# Design review: a nanobody against a bacterial DUF4258 domain-containing protein

Target, a DUF4258 domain-containing protein from Bacteria: MFVNFRIVYNFNVELEIEFKVKSKLGKLISTTRGYWKIITEIKHPTIKGKQKLVMQALVDSGIIKRSSKDRDVYLYYHKLADKFLCVVTKHENGTGFLITAYFTSRIKEGDIVWTK

Starting nanobody (VHH), numbered sequentially along the chain: QVQLQESGGGLVQAGGSLRLSCAASGSTSRIASMDWDRQAPGKQRELVATISRSGRTQYADSVKGRFTISRDNAKNTVYLQMNSLKPEDTAVYYCNASVSITLPRLRDYWGQGTQVTVSS

Backbone model:
């Protein structure tokens, strides 16, 4: 027993669901705490603290596009005062999971699947 | 890899109560959350309640205060206690498990569903 390890990598914490929400497209979109940490600490730190805004973008985006490069990937664009929040998901059979989220001034090319 | 078996559905009078069960078996160690969803005739499937690995719960607004999701870890079973039932709660209720495969990938498994019918 090697007992000096006090920082606990907690498999239960990493697998914990961070959120699950039904998107505007009717898909149940979820992510884990472990992956949310990767997004907010490594990939896009500007999203840290913005979980509610990401969930809102999934539920009520003004523009949703389907990726031309991966037909299962969708981009939810939520308009803010001076920019968009883009939430990227991959859908599988009525459900899906979070790929990434970031702020942008540009909307990528792709097929429009929803617009207000 | 995960099998889900729902039970406890049936016919009940408005104002009554019913308790649904969902037993999970198979490769259950990577389940991130378990849910109850429902689908009424002619409507889209909606999330009713979810419970995470740590026991955090979330409910649809339409069922808050009336329904309670809970879990028995020793049995790998989740429950949905449904009180003050209304005819609008009539639906097929489905159990779901969201399983972490590899980051970021989650895969959902569904049960066969159990019918709940609330008569007025």
């Amino acid at each position: 027993m090697f007992v000096n390890f006090r920082i606990v990598y907690n498999f239960n914490v990493e697998l914990e669901i961070e959120f699950k929400v039904k998107s505007k497209l009717g898909k149940l979109i979820s992510t884990t705490r472990g992956y949310w940490k990767i997004i907010t600490e490594i990939k896009h730190p500007t999203i840290k603290g913005k979980q509610k805004l990401v969930m809102q973008a999934l539920v009520d985006s003004g523009i949703i596009k389907r990726s031309s490069k991966d037909r299962d990937v969708y981009l939810y664009y939520h308009k803010l005062a001076d920019k968009f929040l883009c939430v990227v998901t991959k859908h599988e059979n009525g459900t899906g999971f979070l790929i990434t989220a970031y702020f942008t001034s540009r909307i990528k090319e792709g097929d429009i699947v929803w617009t207000k | 890899q995960v099998q889900l078996q729902e039970s406890g559905g049936g016919l009940v009078q408005a104002g009554g109560s019913l308790r649904l069960s969902c037993a999970a078996s198979g490769s259950t160690s990577r389940i991130a959350s378990m849910d109850w969803d429902r689908q009424a005739p002619g409507k889209q499937r909606e999330l009713v309640a979810t419970i995470s690995r740590s026991g955090r719960t979330q409910y649809a607004d339409s069922v808050k205060g009336r329904f309670t999701i809970s879990r028995d870890n020793a049995k790998n079973t989740v429950y949905l206690q449904m009180n003050s039932l209304k005819p609008e709660d009539t639906a097929v209720y489905y159990c779901n498990a969201s399983v972490s495969i590899t980051l970021p990938r989650l895969r959902d498994y569904w049960g066969q569903g159990t019918q709940v019918t609330v008569s007025s």

All structures and binding outcomes here are computational predictions, not measurements.

## 1. Ser33→Thr

The binder's Ser33, in CDR1, rests against target Ile17 and hydrogen-bonds to target Lys20. In the presence of Ser33→Thr, predicted binding appears essentially unaffected, so the starting design remains the running best.

Threonine keeps the hydroxyl and both interactions. The binder's Asp35 loses its packing against target Lys20, and its Arg45 a backbone hydrogen bond to target Lys22, but the extra methyl seems tolerated.

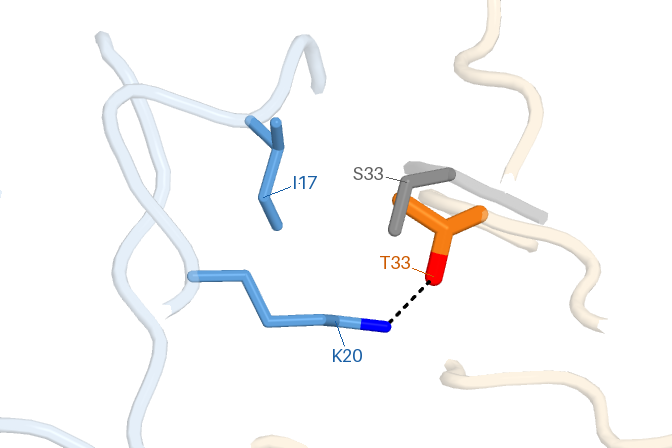
Ser33→Thr beside target Ile17 and Lys20, with the old side chain gray, the new one orange and target residues blue. The close-ups each come from a single predicted structure, whose polar contacts are dashed; the discussion ignores those that don't recur across predictions.

## 2. Ala32→Ser/Leu106→Pro

The binder's Ala32, in CDR1, touches target Ile17, while Leu106, in CDR3, lies across target Ser30, Thr31, Thr32 and Phe97. On the matter of Ala32→Ser/Leu106→Pro, predicted binding suffers badly, and the pair is dropped.

The complex cannot be modelled reliably, leaving no new contacts to read. Proline removes much of leucine's surface and constrains the backbone, a plausible cause, but this candidate cannot separate the changes.

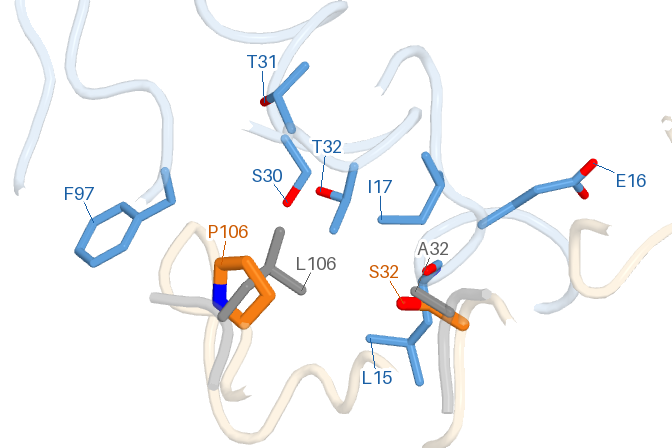
Ala32→Ser/Leu106→Pro with target Leu15 to Ile17, Ser30 to Thr32 and Phe97.

## 3. Arg56→Tyr

The binder's Arg56, in CDR2, forms a salt bridge with target Glu16 and a hydrogen bond to the target's Ile17 backbone, though it sits near the like charge of target Arg33. The Arg56→Tyr variant, set against the running best, is a weaker predicted binder and is set aside.

Tyrosine only grazes Glu16. In this design, losing the polar contacts apparently outweighs any relief from repulsion.

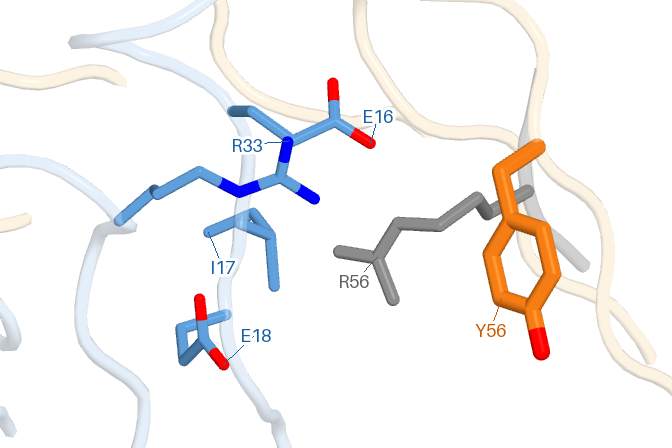
Arg56→Tyr near target Glu16, Ile17, Glu18 and Arg33.

## 4. Ser52→Lys/Pro104→Gln

The binder's Ser52, in CDR2, hydrogen-bonds to target Glu16, and Pro104, in CDR3, sits against target Tyr35 and Phe97. Against the running best, Ser52→Lys/Pro104→Gln is predicted to make a better binder, and both changes are carried forward.

Lys52 lies along target Glu16 and Ile17, while Gln104 keeps the aromatic contacts and adds a hydrogen bond to Tyr35. The binder's Ala32 gains contact with Glu16 and a backbone-to-backbone hydrogen bond with Ile17. Its Arg53 gains a bond to the target's Asn12 backbone, although Arg53 and Arg56 lose backbone-mediated bonds to Glu16 and Ile17, respectively. Either change could account for the improvement.

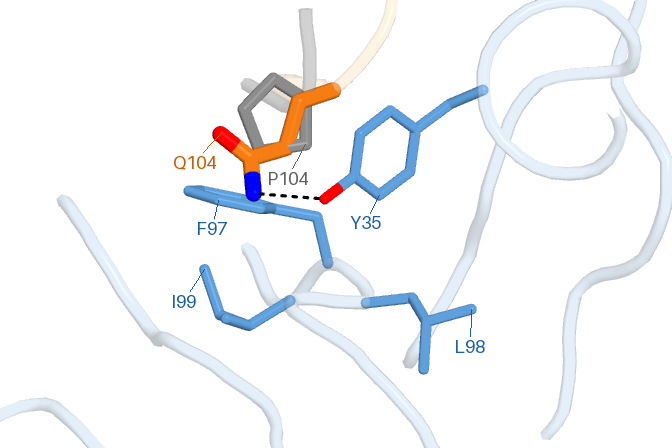
Pro104→Gln with target Tyr35, Phe97, Leu98 and Ile99.

## 5. Thr102→Ser

The binder's Thr102, in CDR3, has no persistent contact with the target. In the presence of Thr102→Ser, predicted binding appears diminished, and threonine stays.

Serine makes no lasting contact either, yet the backbone bond between binder Ala32 and target Ile17 disappears. Threonine's branching may help shape the loop, but local contacts do not explain the result.

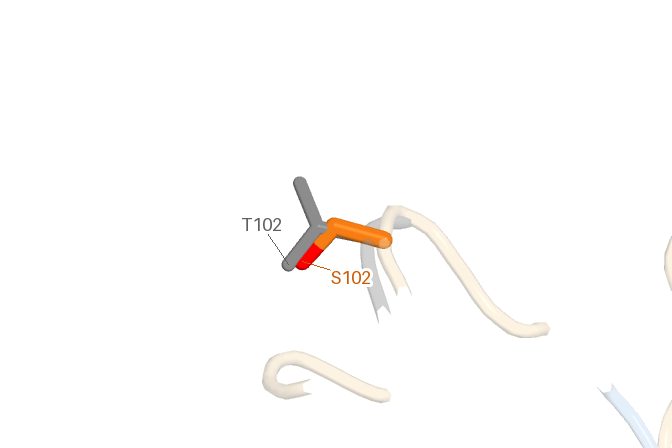
Thr102→Ser, with no target residue near enough to draw.

## 6. Ala32→Val/Asp35→Met

The binder's Ala32 fits against target Glu16 and Ile17, bonding to the latter's backbone, and Asp35, also in CDR1, forms a salt bridge with target Lys20. On the matter of Ala32→Val/Asp35→Met, modelled binding suffers, and neither change is kept.

Val32 touches target Leu15 and Ile17 without the backbone bond, and Met35 trades the salt bridge for contact with target Leu28. The binder's Arg53 also loses contacts with target Asn12, Leu15 and Glu16. Crowding at 32 and lost charge at 35 are both plausible causes.

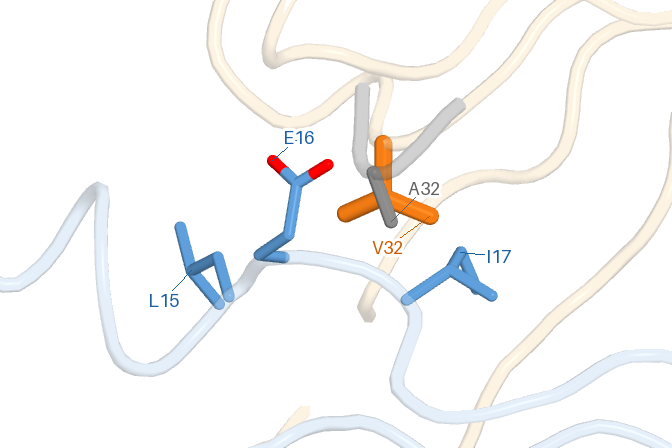
Ala32→Val beside target Leu15, Glu16 and Ile17.

## 7. Ser100→Ala

The binder's Ser100, in CDR3, only brushes target Leu15 and Thr32. The Ser100→Ala variant, set against the running best, is a stronger predicted binder and takes its place.

Alanine's contacts are just as faint, but the binder's Leu103 now reaches target Leu15. Removing a hydroxyl with no evident partner on the target may let the loop settle beside this hydrophobic residue.

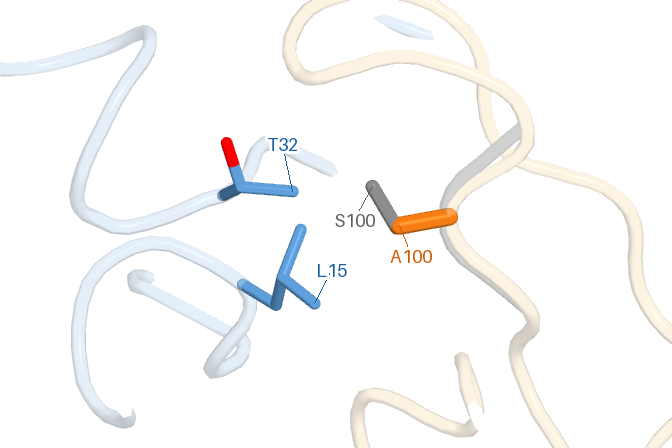
Ser100→Ala near target Leu15 and Thr32.

## 8. Leu106→Gln

The binder's Leu106 covers the target strand from Ser30 to Thr32. Against the running best, Leu106→Gln is predicted to leave a poorer binder, so leucine is retained.

Glutamine hydrogen-bonds to target Ser30 and still touches Thr32, but no longer covers Thr31. The binder's Leu103 leaves target Tyr35, and its Asp108 exchanges a backbone bond to target Thr95 for packing. Despite its hydroxyls, this strand seems better served by a nonpolar cover than by an added hydrogen bond.

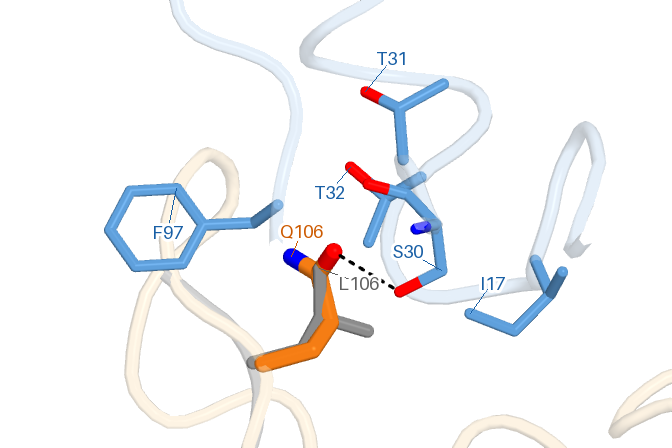
Leu106→Gln with target Ile17, Ser30 to Thr32 and Phe97.

## 9. Arg53→Ser/Gln104→Asn

The binder's Arg53, in CDR2, bonds to the target's Asn12 backbone and lies along Leu15 and Glu16. Its Gln104 hydrogen-bonds to target Tyr35 and contacts that ring and Phe97. In the presence of Arg53→Ser/Gln104→Asn, predicted binding appears sharply diminished, and the pair is discarded.

No dependable binding geometry emerges. Both side chains are shorter and may fall short of their partners, but their separate effects are unknown.

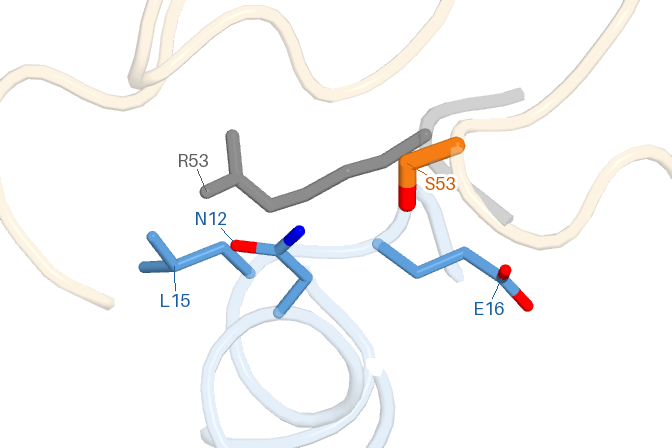
Arg53→Ser near target Asn12, Leu15 and Glu16.

## 10. Asp108→Tyr

The binder's Asp108, in CDR3, makes a salt bridge with target Lys20 and a backbone hydrogen bond to target Thr95. On the matter of Asp108→Tyr, predicted binding suffers severely, and aspartate stays.

Tyrosine leans against target Lys20 and Thr95 and hydrogen-bonds to target Ser30, but both original bonds are gone. The likely cost is a lost countercharge for the lysine, perhaps compounded by the ring's bulk.

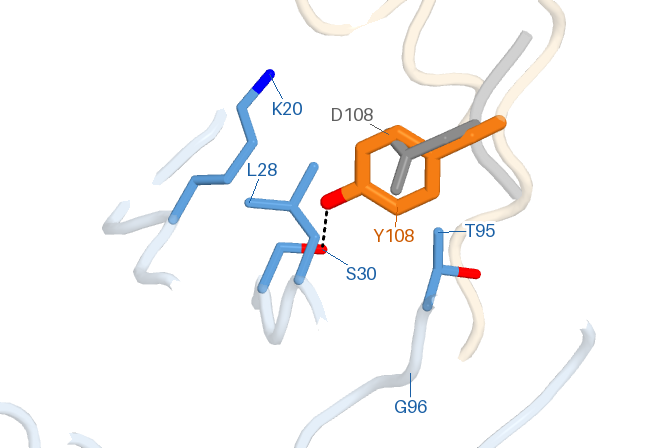
Asp108→Tyr among target Lys20, Leu28, Ser30 and Thr95.

## 11. Asp35→Ile/Leu106→Asn

The binder's Asp35 pairs with target Lys20, and its Leu106 spans target Ser30 to Thr32. The Asp35→Ile/Leu106→Asn variant, set against the running best, is a far weaker predicted binder and is not kept.

Ile35 touches Lys20 without balancing its charge, and Asn106 bonds to Ser30 but gives up the strand packing. The binder's Asp108 also loses its backbone bond to target Thr95. New polar contacts, including a salt bridge from binder Asp37 to target Lys22, do not compensate. The pattern at 106 resembles candidate 8, though either change may contribute.

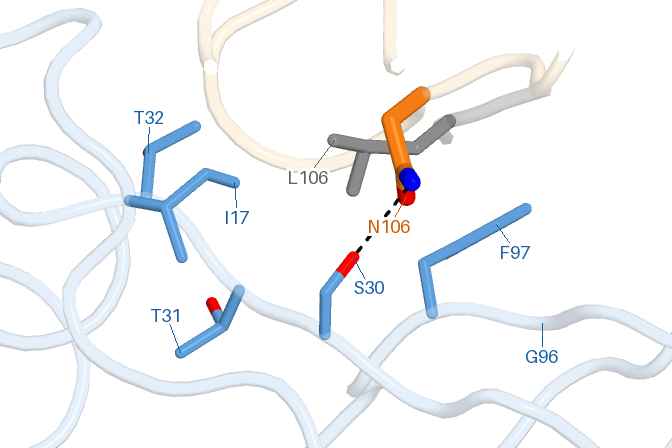
Leu106→Asn with target Ile17, Ser30 to Thr32 and Phe97.

## 12. Ala32→Ser

The binder's Ala32 nestles against target Glu16 and Ile17. Against the running best, Ala32→Ser is predicted to yield a better binder, and it is carried forward.

Serine keeps that packing, hydrogen-bonds to the target's Leu15 backbone and pairs backbone to backbone with Ile17. Elsewhere, binder Leu103 leaves target Tyr35, and binder Asp108 bonds to target Thr95 in place of its earlier backbone bond. A hydroxyl seems small enough to fit while satisfying the target's main chain. This points to Leu106→Pro as the likelier problem in candidate 2, although the background differs.

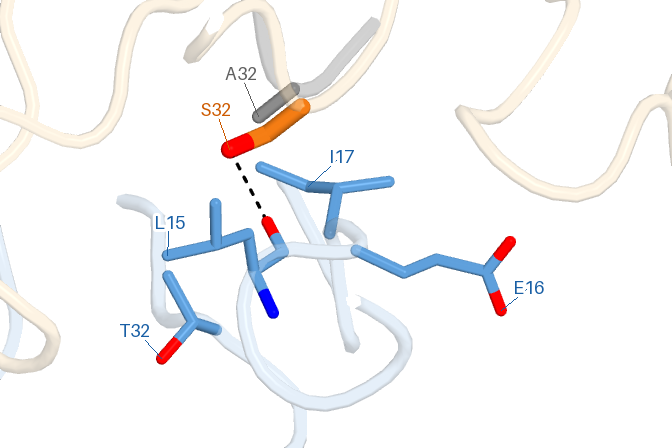
Ala32→Ser beside target Leu15, Glu16, Ile17 and Thr32.

## 13. Ser33→Arg

The binder's Ser33 now simply touches target Ile17. In the presence of Ser33→Arg, predicted binding appears greatly diminished, so serine remains.

Arginine contacts both Ile17 and Lys20 on the target, placing one positive charge beside another. Binder Ser32 loses its backbone pairing with Ile17, Asp108 its bond to target Thr95, and framework Trp110 its contact with target Leu28. Since threonine is tolerated here, length and charge are the probable causes.

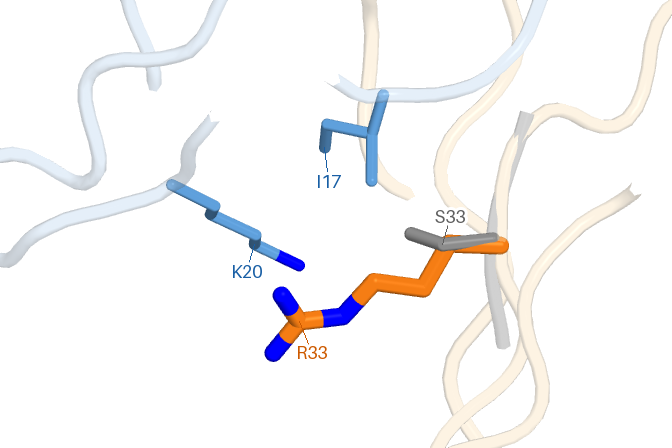
Ser33→Arg beside target Ile17 and Lys20.

## 14. Lys52→Ser

The binder's Lys52 runs along target Glu16 and Ile17. On the matter of Lys52→Ser, a return to the starting residue, predicted binding suffers, and lysine is retained.

Serine recovers its hydrogen bond to Glu16, but the packing goes, as does binder Ser32's backbone pairing with Ile17. This isolates a benefit of lysine, probably from its long chain covering the target loop. Its charge may also suit Glu16, though no salt bridge is modelled.

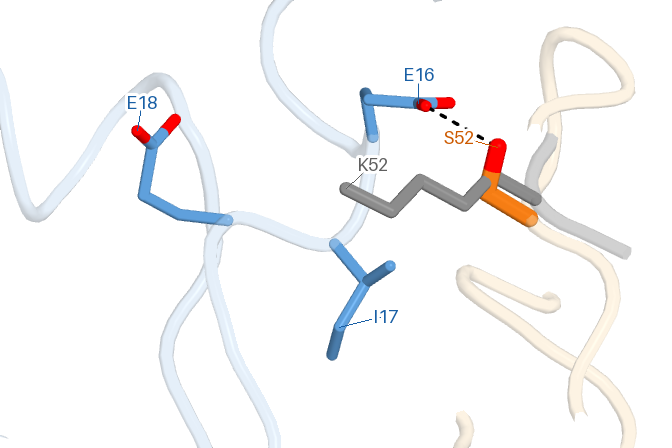
Lys52→Ser near target Glu16, Ile17 and Glu18.

## 15. Ser32→Leu

The binder's Ser32 bonds to the backbone of target Leu15 and Ile17 and fits against Glu16 and Ile17. The Ser32→Leu variant, set against the running best, is a much weaker predicted binder and is dropped.

Leucine touches Leu15 and Ile17 but makes neither hydrogen bond, and the binder's Ser33 and Lys52 lose their packing against this loop. Its bulk probably holds the surfaces apart, consistent with the valine in candidate 6.

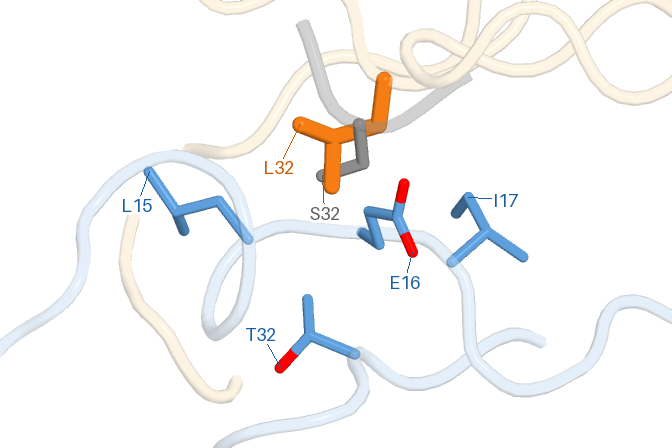
Ser32→Leu with target Leu15, Glu16, Ile17 and Thr32.

## 16. Asp108→Ser

The binder's Asp108 forms a salt bridge with target Lys20 and both touches and hydrogen-bonds to target Thr95. Against the running best, Asp108→Ser is predicted to give a poorer binder, and it is not adopted.

Serine retains only the packing with Thr95, and binder Ser32 loses its backbone pairing with target Ile17. With both a small and a large neutral residue scoring below aspartate, the carboxylate itself appears to matter.

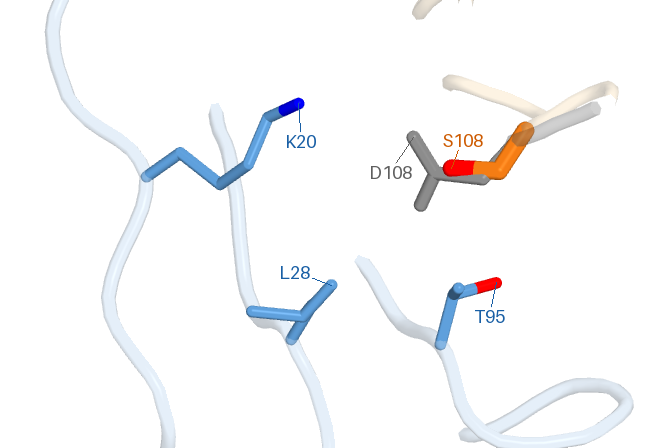
Asp108→Ser near target Lys20, Leu28 and Thr95.

## 17. Gln104→Pro

The binder's Gln104 contacts target Tyr35 and Phe97 and hydrogen-bonds to the tyrosine. In the presence of Gln104→Pro, which restores the starting residue, predicted binding appears strongly diminished, so glutamine stays.

Proline touches both rings but cannot make the hydrogen bond. The neighboring binder Leu103 shifts to Tyr35, losing contact with target Glu14 and Gly34 and its backbone bond to target Thr32. Glutamine probably supplies both a polar contact and the freedom to seat Leu103. Each change from candidate 4 therefore has separate support in this background.

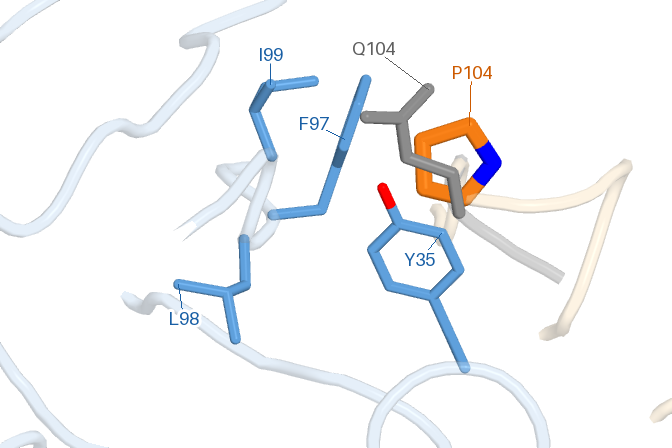
Gln104→Pro with target Tyr35, Phe97, Leu98 and Ile99.

## 18. Ser32→Gln/Asp108→Thr

The binder's Ser32 bonds to the main chain of target Leu15 and Ile17, while its Asp108 engages target Lys20 and Thr95. On the matter of Ser32→Gln/Asp108→Thr, predicted binding suffers heavily, and neither change is kept.

Gln32 touches Leu15 and Ile17 without bonding to them, and Thr108 merely rests against Thr95. The binder's Ser33, Lys52 and Arg53 each lose some packing against target Leu15 to Ile17. Excess bulk at 32 and lost charge at 108 both echo earlier candidates, but their shares cannot be separated.

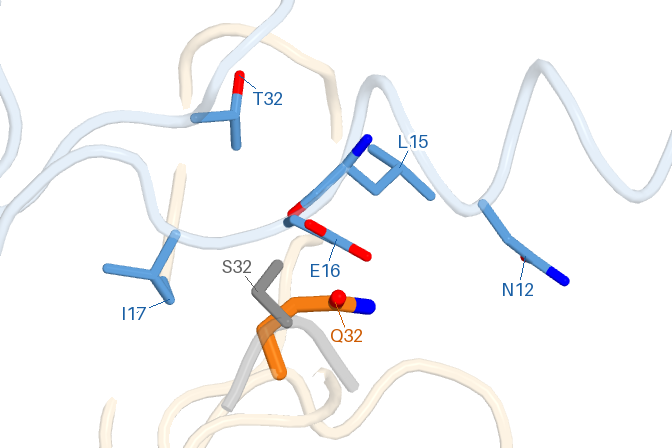
Ser32→Gln with target Asn12, Leu15 to Ile17 and Thr32.

## 19. Arg56→Leu

In the running best, the binder's Arg56 only skims target Glu16. The Arg56→Leu variant, set against the running best, is a roughly equivalent predicted binder, and arginine is left in place.

Leucine makes no sustained contact with the target. The salt bridge at stake in candidate 3 is already absent here, which probably explains why replacement now costs little.

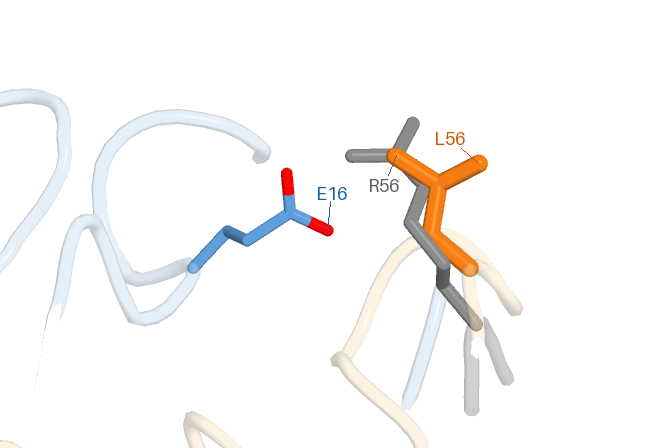
Arg56→Leu near target Glu16.

## The overall best design

Candidate 12 is the overall best, carrying Ala32→Ser/Ser52→Lys/Ser100→Ala/Pro104→Gln. It is predicted to bind far better than the starting design, with a confidently modelled interface.

Final sequence: QVQLQESGGGLVQAGGSLRLSCAASGSTSRISSMDWDRQAPGKQRELVATIKRSGRTQYADSVKGRFTISRDNAKNTVYLQMNSLKPEDTAVYYCNASVAITLQRLRDYWGQGTQVTVSS

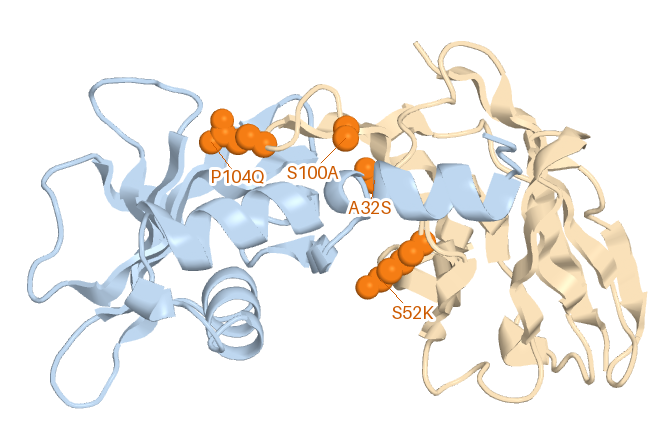
The final complex, with the target pale blue, the binder pale orange and side chains that differ from the start as orange spheres.

## What this target wants from a binder

Around target Leu15 to Ile17, the predictions favor a close fit with backbone hydrogen bonding. Binder position 32 needs a small side chain, preferably serine, and position 33 accepts serine or threonine. Lys52 covers the loop, alongside contacts from binder Arg30, Arg53 and Ser54 that are not tested individually.

At target Lys20, the predictions favor acidic partners. The evidence is direct for binder Asp108 and only suggestive for Asp35, which changes only in pairs. The binder's Asn96 and Ser98 also hydrogen-bond to this lysine.

In CDR3, they favor nonpolar Leu106 over the target's Ser30 to Thr32 strand and Gln104 against target Tyr35 and Phe97. Ala100 and Thr102 are preferred to serine despite little or no direct contact. Binder Leu103, Arg105 (paired with target Glu92) and Trp110 complete the modelled interface but are never varied.

The predictions argue against bulk at binder position 32, arginine at 33, proline at 104, a polar amide at 106 and a neutral residue at 108. Position 56 appears tolerant once its salt bridge is gone. Throughout, a new contact tends not to help when it costs a backbone bond, a charge pair or established packing.